# Side-chain changes in a minibinder for a Burkholderiaceae N-acetyltransferase

The target was an N-acetyltransferase from Burkholderiaceae, possibly one domain of a larger protein: MATTDRIIDTTPLDVRAQPLIDALIDEYATRYDAYRPDSRASAREELARYPAELFAPPEGAFVLLLRDGETIGGGAFKRYDAQTAELKRIWTRADLRRQGLARRIVEALEQRARRQGYRRVYLTTGFRQPEAWALYDRAGYARLFDASIAPEVLFHLRFGKDLVDPARTSTLADLWAPTPEAALPR

The starting design was a minibinder of 63 residues: SELTFIEKFETEKITGTLYREGDTYRAEFEWKTGAEASKPLNFVKNVSQAKLFVENYVEFESR

In silico complex, binder last:
Amino acid sequence: MATTDRIIDTTPLDVRAQPLIDALIDEYATRYDAYRPDSRASAREELARYPAELFAPPEGAFVLLLRDGETIGGGAFKRYDAQTAELKRIWTRADLRRQGLARRIVEALEQRARRQGYRRVYLTTGFRQPEAWALYDRAGYARLFDASIAPEVLFHLRFGKDLVDPARTSTLADLWAPTPEAALPR
Amino acid sequence: SELTFIEKFETEKITGTLYREGDTYRAEFEWKTGAEASKPLNFVKNVSQAKLFVENYVEFESR
């Protein structure tokens, strides 16, 4: 039985993006409620920190995966630096997980980032999202963290991939000292 | 249980304080808003990892 799946380019302000936005807030709140007060408010603040313009060409992108007109997933990237796009907002509907949908979204974003001239992709995911770690491992990303340390200690799990020369992906951890918007003390 | 102070990590938004609690560790956090949290650190292997956790936590909260 065939369904009509398509990936569209749009903005976070598209009404069809609302299920993704709501789900990201709900999942963050559910996964981190035991670790911080007001985790739902924290998720909303994070979303508001990045205005929609950051996720638009020529430096960003925002995509939705639609099935028969319904939003079943999506994702975005923004500029991290002149050669690096940062993935954000990766989500798939929970009942449709393990069907390769997140991988399709990531690949679509990588293609867009490459067409916009980025060499690399970077992302941070949380310590309560092990399915995300498996996704990026299988997608050929390098772990930019010491995997012998418990994820809860690290809090942010950083991944990176070289889109131009995949062989260079293995060296990113040696050369990269990413400085997210909340810099870690040295 | 009694808490023995180890180290404090402070930013403009939050203070995190690391304590030894028996054979393990506990972190206590206080936001400038007045919110508070206390967390046992049963997942760390040593004091160095305990310090790293508290440091990462306060930096995350300071974004």
């Amino acid at each position: 039985m065939a369904t009509t799946d398509r990936i569209i380019d749009t903005t976070p302000l598209d009404v069809r993006a609302q299920p993704l936005i709501d789900a990201l807030i709900d999942e963050y709140a559910t996964r981190y409620d035991a670790y911080r007060p007001d985790s739902r408010a924290s998720a909303r603040e994070e979303l508001a920190r990045y205005p929609a313009e950051l996720f638009a060409p020529p430096e960003g992108a925002f995509v939705l995966l639609l099935r028969d007109g319904e939003t079943i997933g999506g994702g975005a990237f923004k500029r991290y630096d002149a050669q690096t796009a940062e993935l954000k907002r990766i989500w798939t509907r929970a009942d449709l997980r393990r069907q390769g949908l997140a991988r399709r979204i990531v690949e679509a974003l990588e293609q867009r980032a490459r067409r916009q001239g980025y060499r690399r992709v970077y992302l941070t995911t949380g310590f309560r999202q092990p399915e995300a770690w498996a996704l990026y491992d299988r997608a050929g990303y390098a772990r930019l963290f010491d995997a012998s340390i418990a994820p809860e200690v690290l809090f942010h799990l950083r991944f990176g991939k070289d889109l131009v020369d995949p062989a260079r992906t293995s060296t990113l951890a040696d050369l990269w000292a990413p400085t997210p918007e909340a810099a870690l003390p040295r | 249980s009694e808490l023995t102070f180890i180290e404090k990590f402070e930013t403009e938004k939050i203070t995190g304080t690391l304590y030894r609690e028996g054979d393990t560790y506990r972190a206590e956090f206080e936001w400038k808003t007045g919110a508070e949290a206390s967390k046992p650190l049963n997942f760390v292997k040593n004091v160095s990892q305990a310090k790293l956790f508290v440091e990462n936590y306060v930096e995350f909260e300071s974004r």

The site on the target included a stretch from Tyr28 to Arg49, rich in tyrosines and charged residues, the pair Gly126 and Phe127, and a largely nonpolar stretch from Ser148 to His156. All structures and outcomes described here were computed, not measured.

Each mutant was made from, and compared with, the best design so far, called the template. The first template was the starting design, which had no well-defined placement on the target.

## The binder helix

The change L52M left predicted binding unchanged. With either leucine or the more flexible methionine at this helical position, the binder could not be placed reliably, and the template was kept.

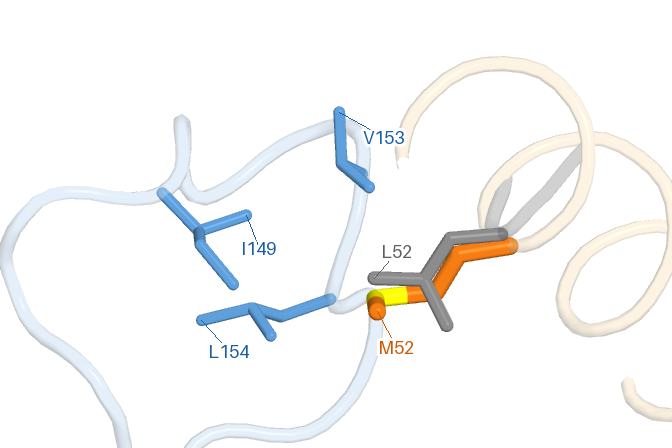
L52M, with the old side chain in gray, the new one in orange, and target Ile149, Val153 and Leu154 in blue. Dashes in these pictures mark polar contacts in a single prediction; some don't hold up in repeat predictions, and the text doesn't count them.

At the next position, F53M made no appreciable difference to predicted binding. Exchanging an aromatic ring for a flexible thioether left the placement uncertain, and Phe53 stayed.

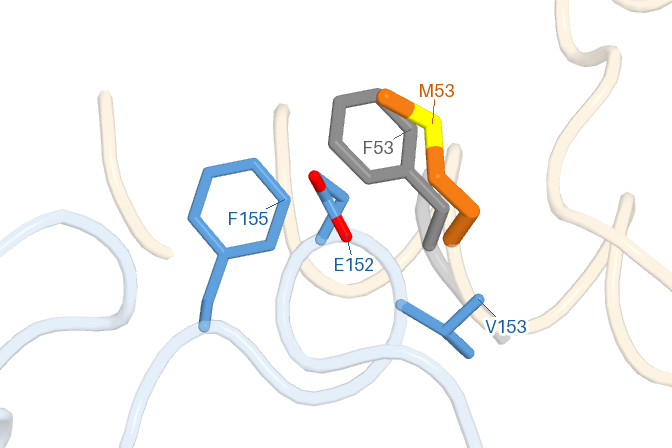
F53M beside target Glu152, Val153 and Phe155.

With F53Y, predicted binding was again unchanged. Adding a hydroxyl to the ring produced no settled complex, so there were no contacts to compare.

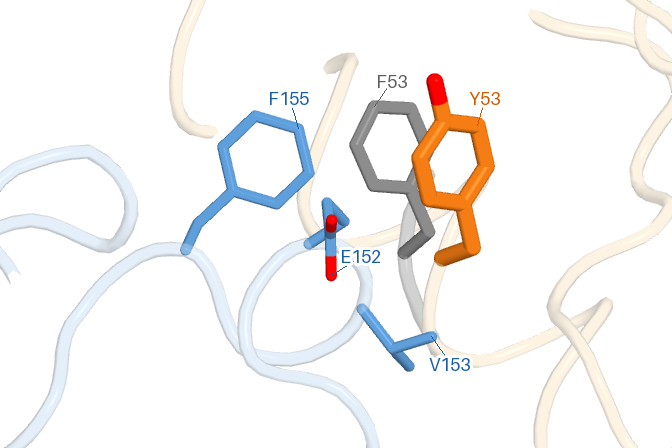
F53Y beside target Glu152, Val153 and Phe155.

The double mutant E59Q/F60Y roughly matched the template in predicted binding. Binder Tyr60 lay against target Phe155, while Gln59 found no consistent partner. The aromatic contact brought no net gain, and neither change was kept.

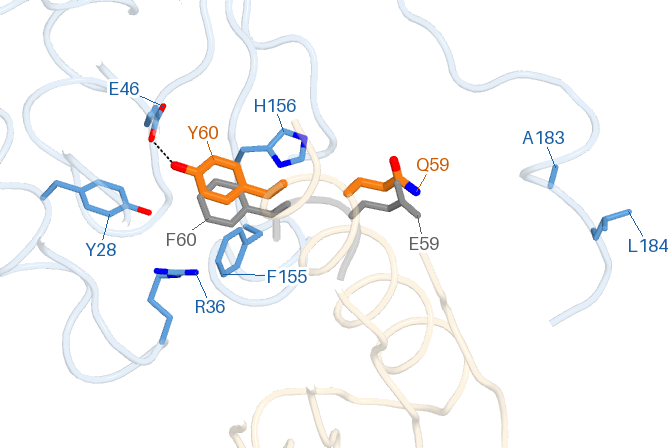
E59Q/F60Y with target residues including Tyr28, Arg36, Phe155 and His156.

L52Y reduced predicted binding. Since methionine had been tolerated here, the larger, more polar ring may have fitted poorly, although neither design gave a reliable structure to confirm this.

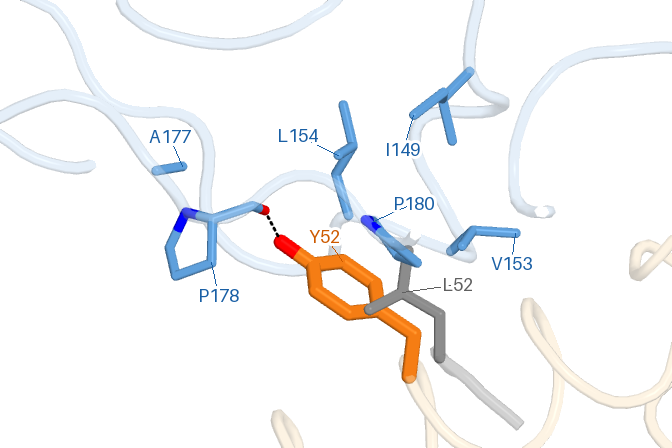
L52Y with target residues including Ile149, Val153 and Leu154.

## The loop before the helix

F43V improved predicted binding and became the template. The binder now took a defined position, with Val43 at the fringe of target Ala150, Glu152 and Val153. Such light contact suggested that removing the bulky ring mattered more than anything valine added.

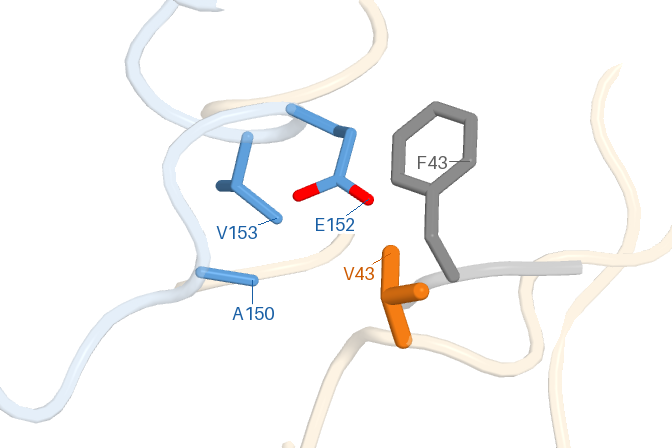
F43V beside target Ala150, Glu152 and Val153.

## The helix and the C-terminal tail

For L52V/R63Y, predicted binding was reduced. In the template, Leu52 had rested on target Val153, and Arg63 had grazed target Arg36, Glu45, Arg49 and Arg186. The mutant lost its defined placement. Valine may have been too short to replace leucine, but the two changes could not be separated.

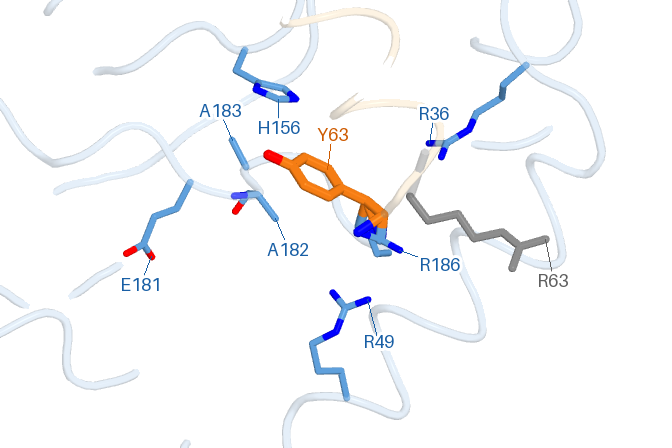
R63Y with target residues including Arg36, Arg49 and Arg186.

F60I lowered predicted binding. Binder Phe60 had nestled among target Tyr32, Tyr35, Arg36 and Phe155, with a backbone hydrogen bond to Arg36, whereas the mutant could not be placed with confidence. This aromatic cluster probably suited a broad, flat ring better than a branched aliphatic chain.

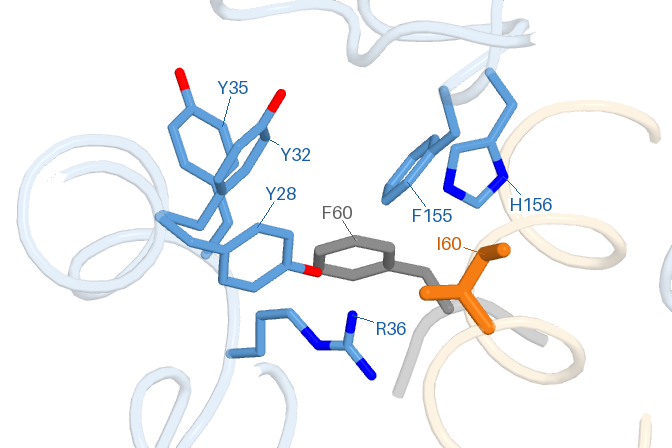
F60I with target residues including Tyr32, Tyr35, Arg36 and Phe155.

S62R gave improved predicted binding and was carried forward. Neither serine nor arginine held a steady contact, so local interactions did not explain the gain. Elsewhere, binder Lys39 gained packing against target Tyr35, binder Val43 settled on target Ala150, and binder Tyr57 formed a hydrogen bond to the target backbone at Tyr35. Binder Glu61 lost its packing against target Arg36.

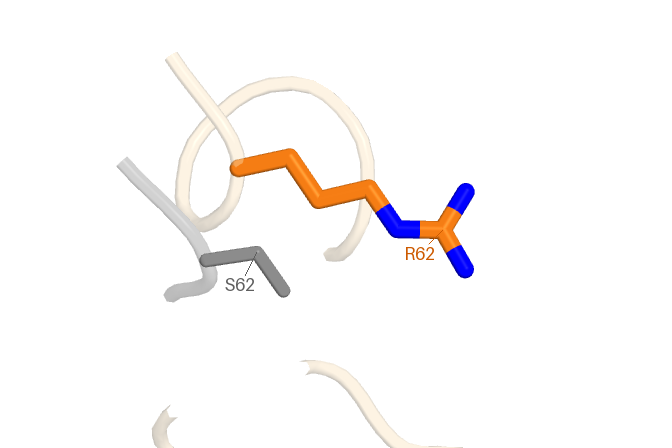
S62R, with no target residue near enough to be drawn.

## The fourth strand and the interface rim

After A35L, predicted binding stayed about the same. Both side chains at this strand position touched target Pro37, so the larger leucine reached no new partner and was not adopted.

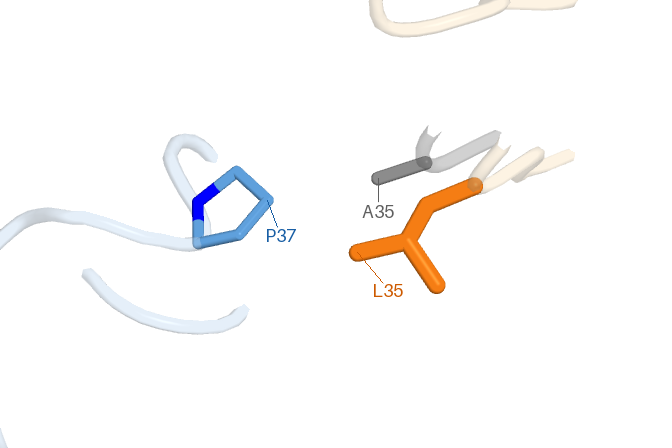
A35L beside target Pro37.

V43D greatly reduced predicted binding. Valine had lain against target Ala150 and Glu152, and with aspartate the binder no longer had a dependable position. A likely cause was repulsion between the new carboxylate and target Glu152, together with the loss of nonpolar contact.

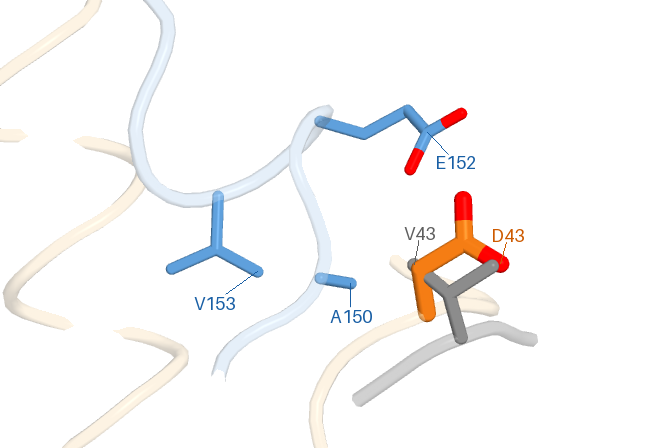
V43D beside target Ala150, Glu152 and Val153.

The pair K39I/Y57I caused a large reduction in predicted binding. Both original residues had leaned on target Tyr35, and binder Tyr57 had also hydrogen-bonded to that residue's backbone and touched target Phe155. The mutant gave no reliable complex. Isoleucine offers neither lysine's reach nor tyrosine's ring and hydroxyl, so either change could have been responsible.

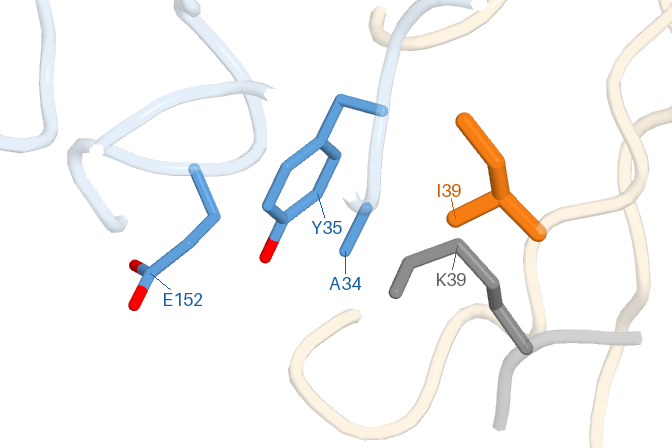
K39I beside target Ala34, Tyr35 and Glu152.

With K39H alone, predicted binding was sharply reduced. Lysine's packing against target Tyr35 gave way to a glancing contact between histidine and target Ala34, and binder Phe60 also lost its packing on that tyrosine. The long, flexible lysine chain appeared to reach a surface that the shorter ring could not.

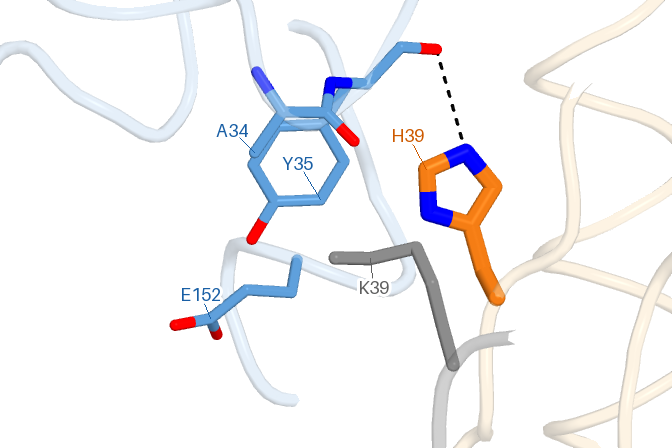
K39H beside target Ala34, Tyr35 and Glu152.

In the tail, R63H left predicted binding unchanged. Arginine had only brushed target Arg36, Glu46 and Arg49, and histidine brushed the same two arginines. Binder Lys39 gained a hydrogen bond to the backbone of target Ala34 without net benefit, so the template kept Arg63.

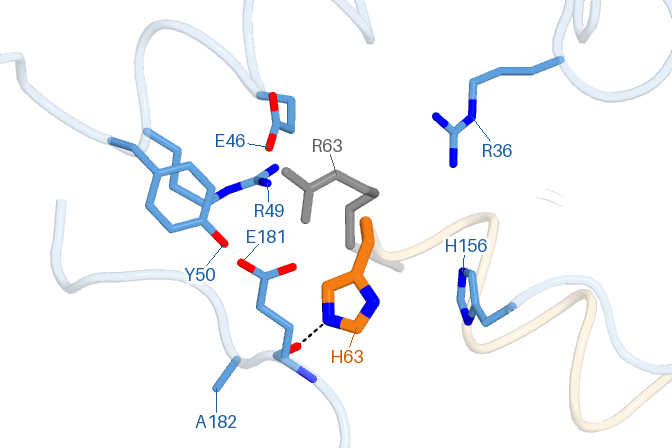
R63H with target residues including Arg36, Glu46 and Arg49.

V43E/Q49A reduced predicted binding. Where valine had packed, binder Glu43 now put a negative charge near target Glu152, consistent with the repulsion inferred for aspartate. Binder Gln49 had skimmed target Ile149 and Val153, while alanine skimmed only the latter, and binder Phe60 lost its packing on target Tyr35. Charge was the likelier cause, though Q49A was not tested alone.

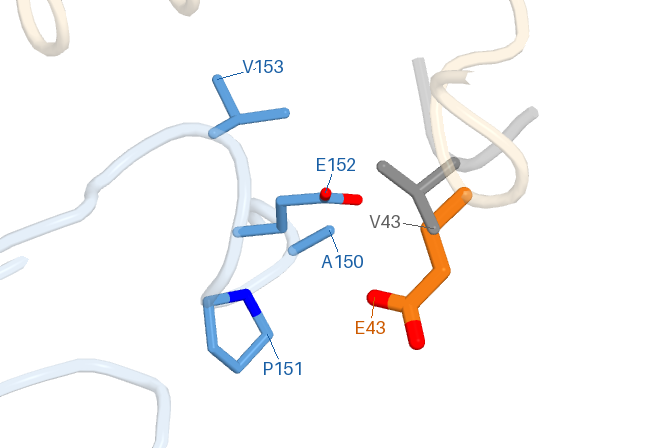
V43E beside target Ala150, Pro151, Glu152 and Val153.

## The helix face and the third strand

Q49E/E61F greatly improved predicted binding, and this mutant became the template. Binder Glu61 had formed a salt bridge with target Arg36, whereas phenylalanine packed among target Tyr32, Tyr35, Arg36 and Phe155. Binder residue 49 remained at the margin of target Ile149 and Val153. The new ring in the aromatic cluster was a plausible source of the gain, but no mutant isolated it.

Other contacts rearranged as well. Binder Lys45 gained a hydrogen bond to the backbone of target Ser148, binder Val43 traded target Ala150 for Val153, and binder Phe60 reached target Gly126. Binder Lys39 and Phe60 both gave up their packing against target Tyr35.

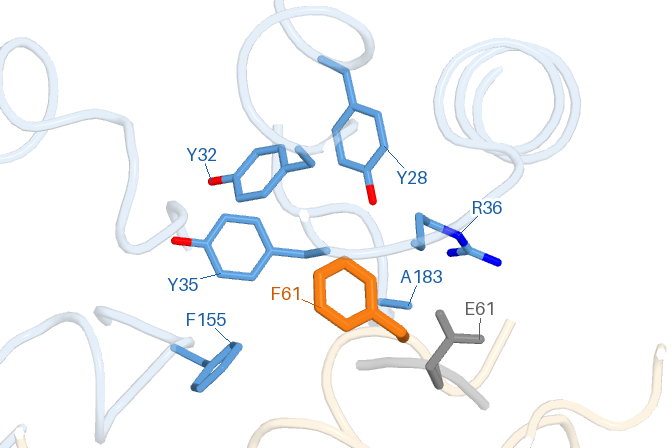
E61F with target residues including Tyr32, Tyr35, Arg36 and Phe155.

On this template, F53M improved predicted binding and was retained. Phenylalanine had contacted target Glu152, Val153 and Phe155, while methionine kept only Val153. Binder Lys39 gained a hydrogen bond to the backbone of target Ala34, and binder Val43 lost its packing on target Val153. A flexible side chain may have eased the fit beside the helix's aromatic residues. The same change had been neutral in the starting design, perhaps because there was then no settled interface to refine.

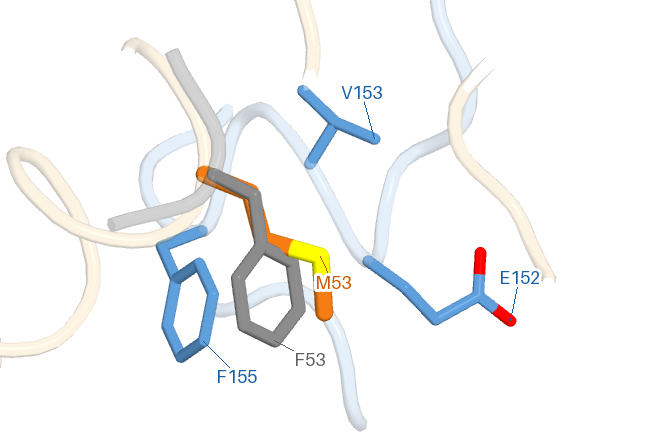
F53M beside target Glu152, Val153 and Phe155.

W31E led to reduced predicted binding. The tryptophan had covered target Arg36 and Pro37, but glutamate held no lasting contact, and the binder shifted. Binder Lys13 moved away from target Arg36 and lost its salt bridge to target Glu45, while binder Lys39 lost its hydrogen bond. New packing of binder Val43, Glu49 and Met53 on target Ala150, Ile149 and Glu152, respectively, did not compensate. The indole ring probably anchored this side of the interface.

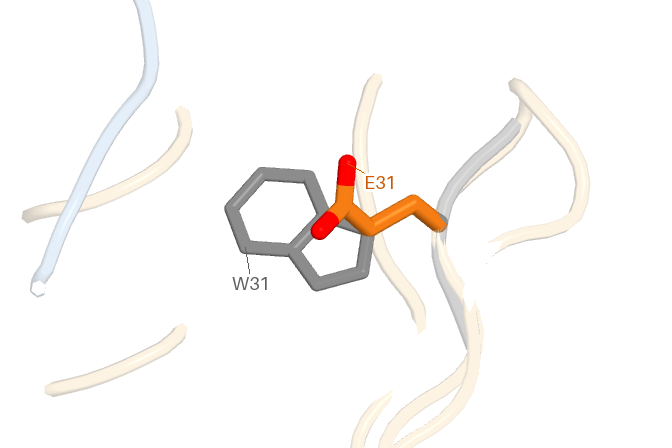
W31E, with the old binder laid onto the new pose and no target residue near enough to be drawn.

## The interface as a whole

The best design carried F43V/Q49E/F53M/E61F/S62R, with a confidently modelled interface and greatly improved predicted binding relative to the start.

Its sequence was: SELTFIEKFETEKITGTLYREGDTYRAEFEWKTGAEASKPLNVVKNVSEAKLMVENYVEFFRR

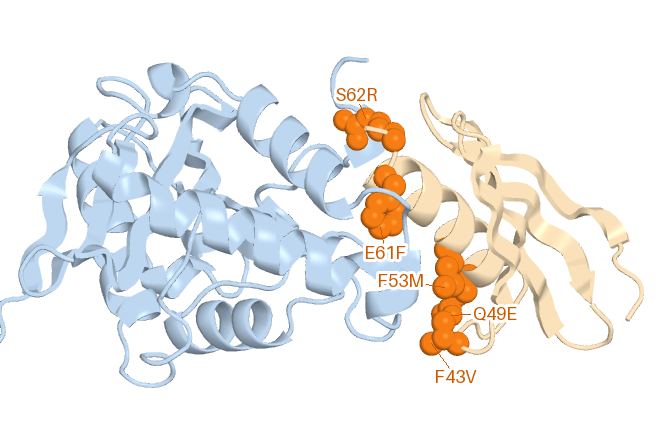
The final complex, with the target in pale blue, the binder in pale orange, and side chains that differ from the start as orange spheres.

The predictions favored a binder helix presenting aromatic residues at positions 57, 60 and 61 to the target cluster of Tyr32, Tyr35 and Phe155, with binder Phe60 extending to target Gly126, Phe127 and His156. Beside them, medium-sized nonpolar side chains, Leu52 and Met53, covered target Val153, and a large ring at binder position 31 covered target Arg36 and Pro37. Binder Lys39, Lys45, Asn56 and Tyr57 supplied hydrogen bonds to the target backbone, although positions 45 and 56 were never varied. A small nonpolar residue was preferred at binder position 43, and arginine at 62 helped for reasons the contacts left unclear.

In the binder, the predictions disfavored a bulky ring or negative charge at position 43, which faced target Glu152. They also weighed against tyrosine at 52, a shorter replacement for Lys39, and loss of the aromatic rings at 31 and 60.